A tyrosine on one helix of a gammaproteobacterial DUF6988 family protein lay at the heart of the site addressed by this 113-residue nanobody. All structures and changes in binding came from computation, not experiment.

Target: MKIVFDTKEYLEKAWDIVEQINIDGSIATQLKGAMLYSTLNICDAMQLLIQKSNFVSANILFRSMLEYLFRAYWLNRIASDEEVLETIKEDNWPKTKSLHQLISGKNQLIDLLAREKIKIQDILNSYTHGGAQNPLAQLGSGRHIEPNIPESEITYLLTMVQLNIYIILFEMAHLSGSNELEIEIEIEIMKIVDEVMDVNIIERS

Starting nanobody: EVQLVESGGGVVQPGGSLRLSCVASRITIKDTSMAWYRQTPGNQRDWLATINHRSYALYADSVKGRFTVSRDNAKNTVYLQMNSLRPEDTALYYCRDFKWMYWGQGTLVTVSS

That tyrosine, Y166, met CDR3, while CDR2 lay along target residues N179 to I183. Numbering is sequential along each chain, not by an antibody scheme. Below, R77 and residues numbered 105 or higher are the target's, and all others are the binder's.

## Variant 1

N52->Y + M101->L altered an asparagine that hydrogen-bonded to N179 and a methionine resting against Y166, M190 and V193. The pair was predicted to diminish binding sharply relative to the start. No reliable pose emerged, leaving the cause unresolved.

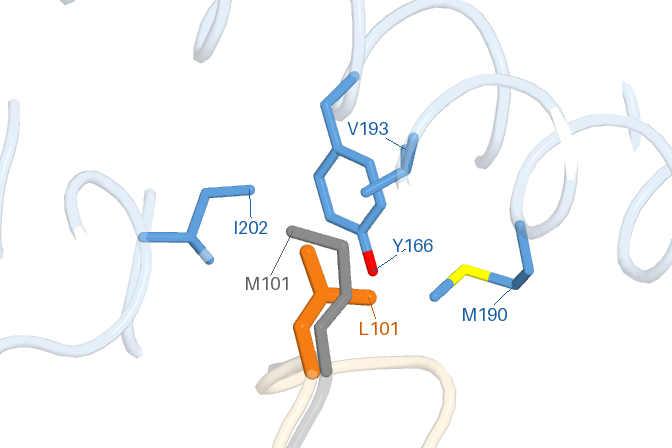
M101->L overlaid on the earlier pose near Y166, M190 and V193, with the old side chain gray, the new one orange and target residues blue. Here and below, any dashes link polar atoms that lie close in one sampled model; a bond that most other predictions lack is treated as absent in the text.

## Variant 2

N52->F + F98->R replaced the same asparagine and a CDR3 ring lying against F170, E186 and M190. Predicted binding diminished greatly, again without a credible pose. Bulk at 52 or charge beside hydrophobic F170 and M190 could have been responsible.

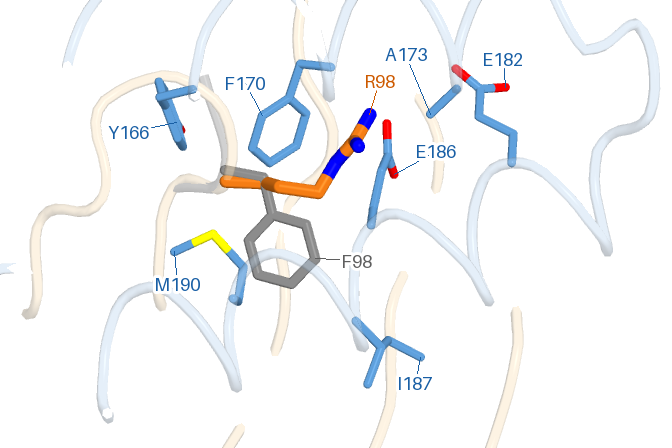
F98->R overlaid on the earlier pose near Y166, F170 and M190.

## Variant 3

I27->T + T50->F + L58->F + F98->G changed a residue grazing Q108, the T50 and L58 contacts with I183, and the CDR3 ring. The combination was predicted to diminish binding severely. Its pose was uncertain, but crowding at I183 and loss of the ring were plausible causes.

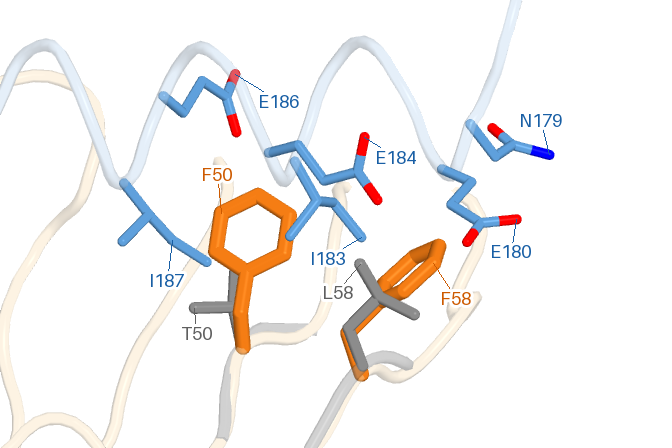
L58->F + T50->F overlaid on the earlier pose near E180, I183 and I187.

## Variant 4

In Y56->F + K99->N, the old tyrosine touched N179 and E180, while the lysine touched N107 and bonded to Y166 through its backbone. This variant was predicted to boost binding and became the running best. F56 additionally reached I183, and N99 hydrogen-bonded to N107. Better nonpolar packing, the amide pairing or both may have helped.

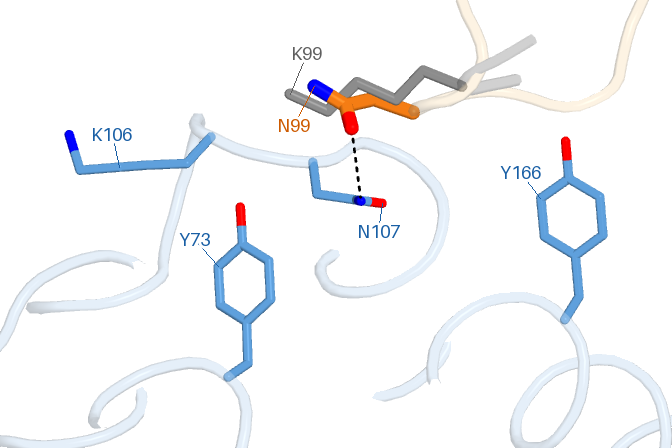
K99->N near K106, N107 and Y166.

## Variant 5

I27->F + R54->S + A57->E + F98->W altered light contacts with Q108 (I27) and I183 (A57), the R54 hydrogen bond to N179, and the CDR3 ring. Predicted binding was essentially unchanged, so variant 4 stood. W98 spread onto I183 and I187, perhaps offsetting the bond that S54 lost.

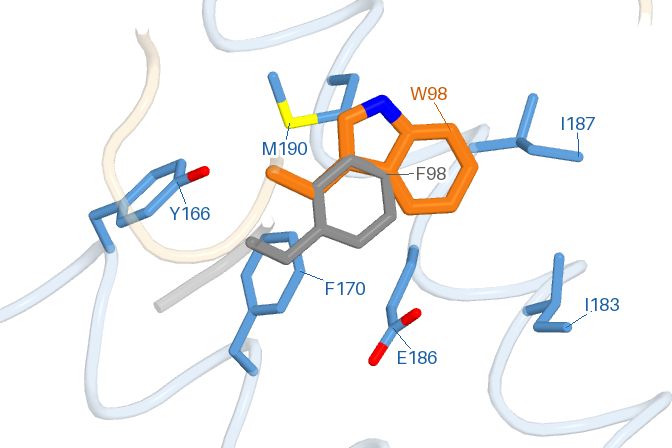
F98->W near F170, I183, I187 and M190.

## Variant 6

D31->G + S55->D + W100->Y + M101->L replaced two residues without stable contacts, a tryptophan against Q108 and L109, and a methionine against Y166, V193, M197 and I202. Together they were predicted to boost binding, giving a new running best.

Y100 only brushed the target, but L101 settled among L109, L163, Y166, M197, V199 and I202. Hydrogen bonds also formed from H53 to E182 and from R96 to Y166. Branched leucine plausibly suited this hydrophobic pocket, though it was not tested alone. Its presence here pointed to N52->Y as the likelier liability in variant 1.

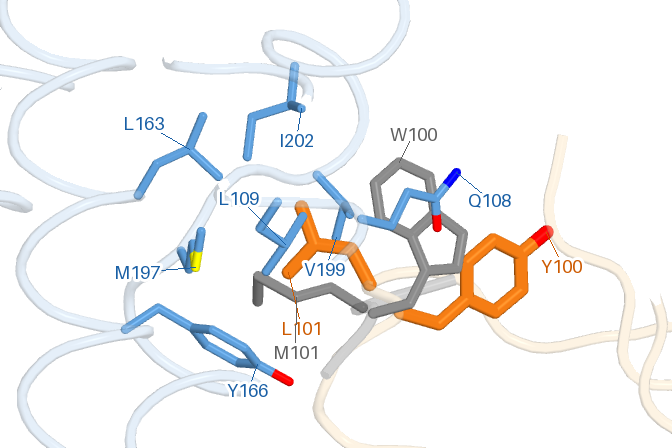
M101->L + W100->Y near Q108, L109, L163 and Y166.

## Variant 7

N52->S + F56->Y changed the asparagine, now bonded to N179 and E182, and the ring against N179 and I183. Binding was predicted to diminish. Y56 kept the ring's contacts, whereas S52 lost the hydrogen bonds, probably because serine was too short.

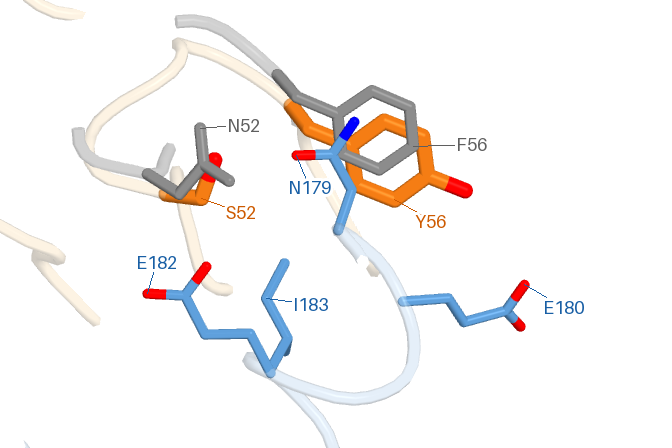
F56->Y + N52->S near N179, E182 and I183.

## Variant 8

The pocket leucine and a tyrosine touching V199 and E203 were exchanged in L101->Y + Y102->N. These replacements diminished predicted binding. Y101 lay against Q108, V193 and M197 instead of L109 and L163, and N102 made no lasting contact. Reduced hydrophobic burial and lost hydrogen bonds to Y166 probably both contributed.

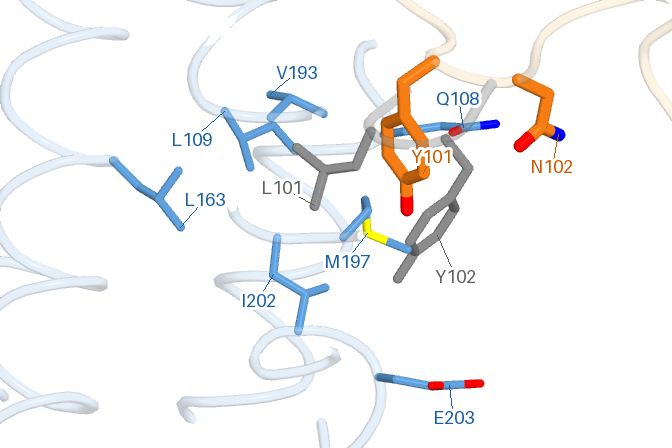
L101->Y + Y102->N near Q108, V193, M197 and E203.

## Variant 9

F56->Q + N99->S removed the ring on I183 and the amide bonded to N107. The predicted effect was to diminish binding steeply. Q56 touched only N179, and S99 merely grazed N107 and L109, suggesting that both features gained in variant 4 had been lost.

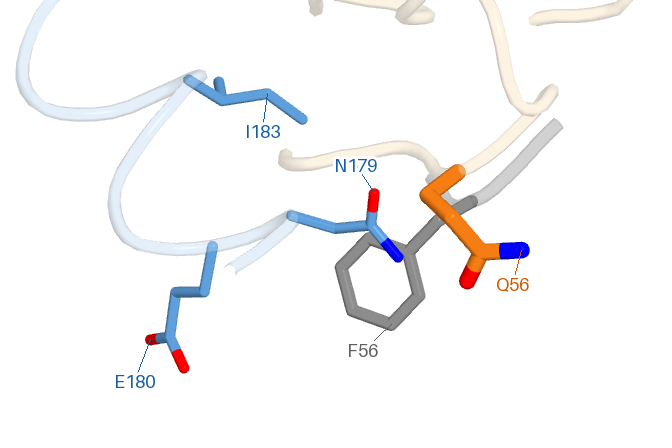
F56->Q near N179, E180 and I183.

## Variant 10

S33->G + L101->F replaced a CDR1 serine hydrogen-bonded to E186 and the pocket leucine. Predicted binding diminished. Glycine could not supply the hydroxyl bond, and F101 touched L109, V193 and M197 but missed L163. Either loss could have mattered.

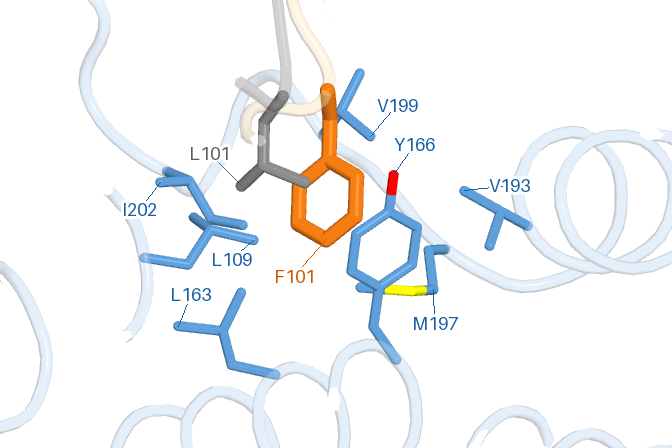
L101->F near L109, L163, V193 and M197.

## Variant 11

R54->S + L58->K + R96->L + L101->V altered arginines bonded to N179 and E182 (R54) and to Y166 (R96), a leucine on E180 and I183, and the pocket leucine. The set was predicted to diminish binding, leaving variant 6 in place. K58 formed salt bridges with E180 and E184, apparently too little to offset the lost arginine bonds and the shorter valine's retreat to M190 and V193.

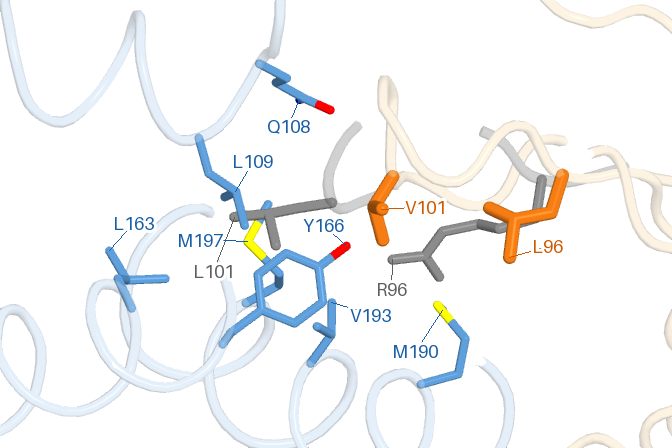
L101->V + R96->L near Y166, M190 and V193.

## Variant 12

T28->P + T32->S changed two CDR1 threonines, neither in steady contact with the target. The pair was predicted to boost binding and became the running best. P28 only skimmed G105 and S32 stayed clear, but I27 now lay against K106, N107 and Q108, while L101 left Y166. The benefit was probably indirect, perhaps through a reshaped CDR1.

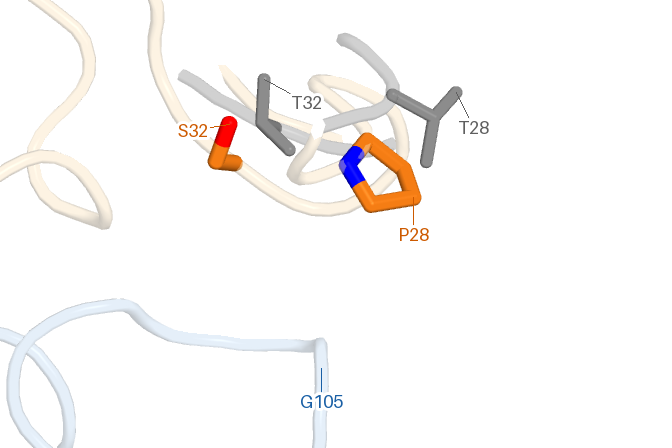
T28->P + T32->S near G105.

## Variant 13

I27->L + F56->Y + F98->W + N99->Y changed the isoleucine on that target loop, the rings on I183 and F170, and the asparagine bonded to N107. Binding was predicted to diminish. L27 and Y56 preserved their predecessors' contacts, but W98 retained only F170 and Y99 lost the N107 bond. Since variant 5 had tolerated W98, adjacent large rings may have been the difficulty.

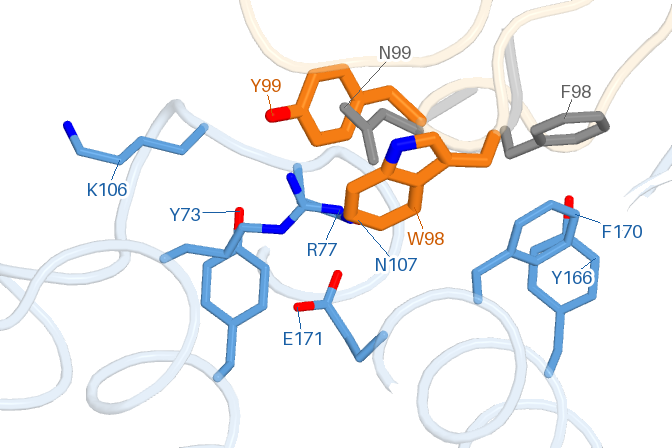
F98->W + N99->Y near N107, Y166 and F170.

## Variant 14

G31->R + N99->L replaced a glycine whose backbone bonded to R77 and the asparagine that engaged N107 and the Q108 backbone. This diminished predicted binding. The pose shifted: R31 lay against K106, L99 lost its hydrogen bonds, and I27 left K106 and N107. Added positive charge near R77 and K106, or a nonpolar residue at 99, may have unsettled the contact.

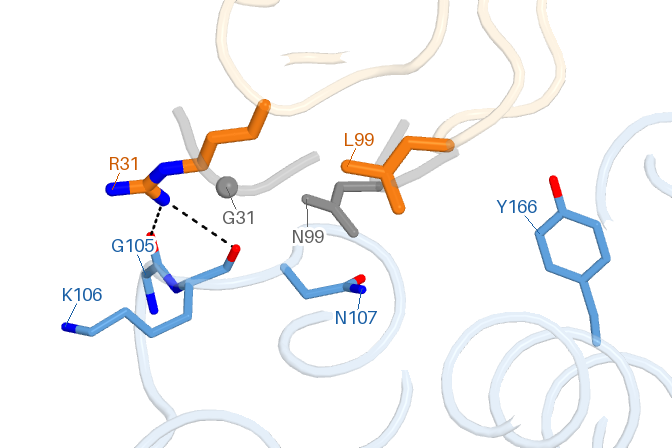
N99->L + G31->R near K106, N107 and Y166.

## Variant 15

G31->A + N99->H + L101->F + Y102->F altered the same glycine and asparagine, the leucine against Q108, L109 and I202, and the tyrosine on E203. Predicted binding held about level, and the running best was retained. A31 and H99 preserved the backbone bonds to R77 and Q108. F101 filled the pocket, unlike in variant 10, possibly compensating for F98 losing Y166, E186 and M190.

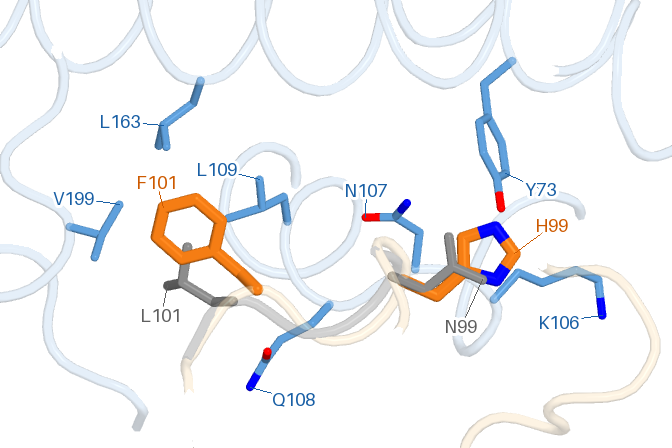
L101->F + N99->H near N107, Q108, L109 and L163.

## Final design and site preferences

Variant 12 was best overall and was predicted to boost binding greatly over the start. It carried T28->P + D31->G + T32->S + S55->D + Y56->F + K99->N + W100->Y + M101->L.

Final nanobody: EVQLVESGGGVVQPGGSLRLSCVASRIPIKGSSMAWYRQTPGNQRDWLATINHRDFALYADSVKGRFTVSRDNAKNTVYLQMNSLRPEDTALYYCRDFNYLYWGQGTLVTVSS

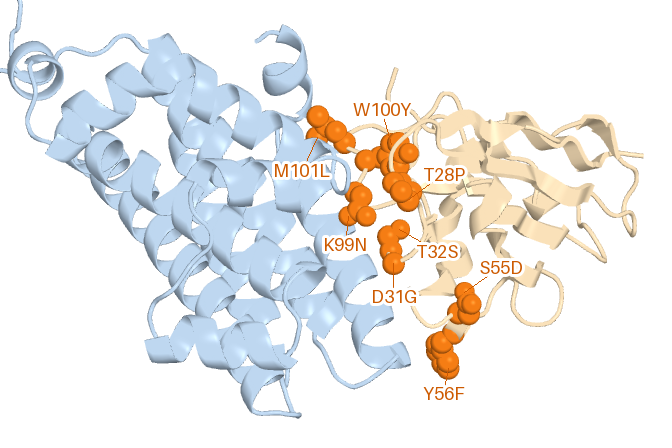
The final complex, with the target pale blue, the binder pale orange and side chains differing from the start as orange spheres.

Because replacements came in groups, individual preferences remained inferences. In CDR2, the predictions favored asparagine at 52 for hydrogen bonds to N179 and E182, and phenylalanine at 56 against I183. In CDR3, they favored an aromatic residue at 98 on F170, a polar one at 99 beside N107, R96 bonded to Y166, and leucine at 101 near L109 and I202. Phenylalanine at 101 was tolerated in one context. In CDR1, they favored S33 bonded to E186, a small residue at 31, and P28 with S32.

The predictions argued against rings or serine at 52, arginine or glycine at 98, and trading hydrophobic packing for polar groups at 56 or 101. New salt bridges, whether from K58 or from R96 to D194, did not rescue variants that had lost other contacts.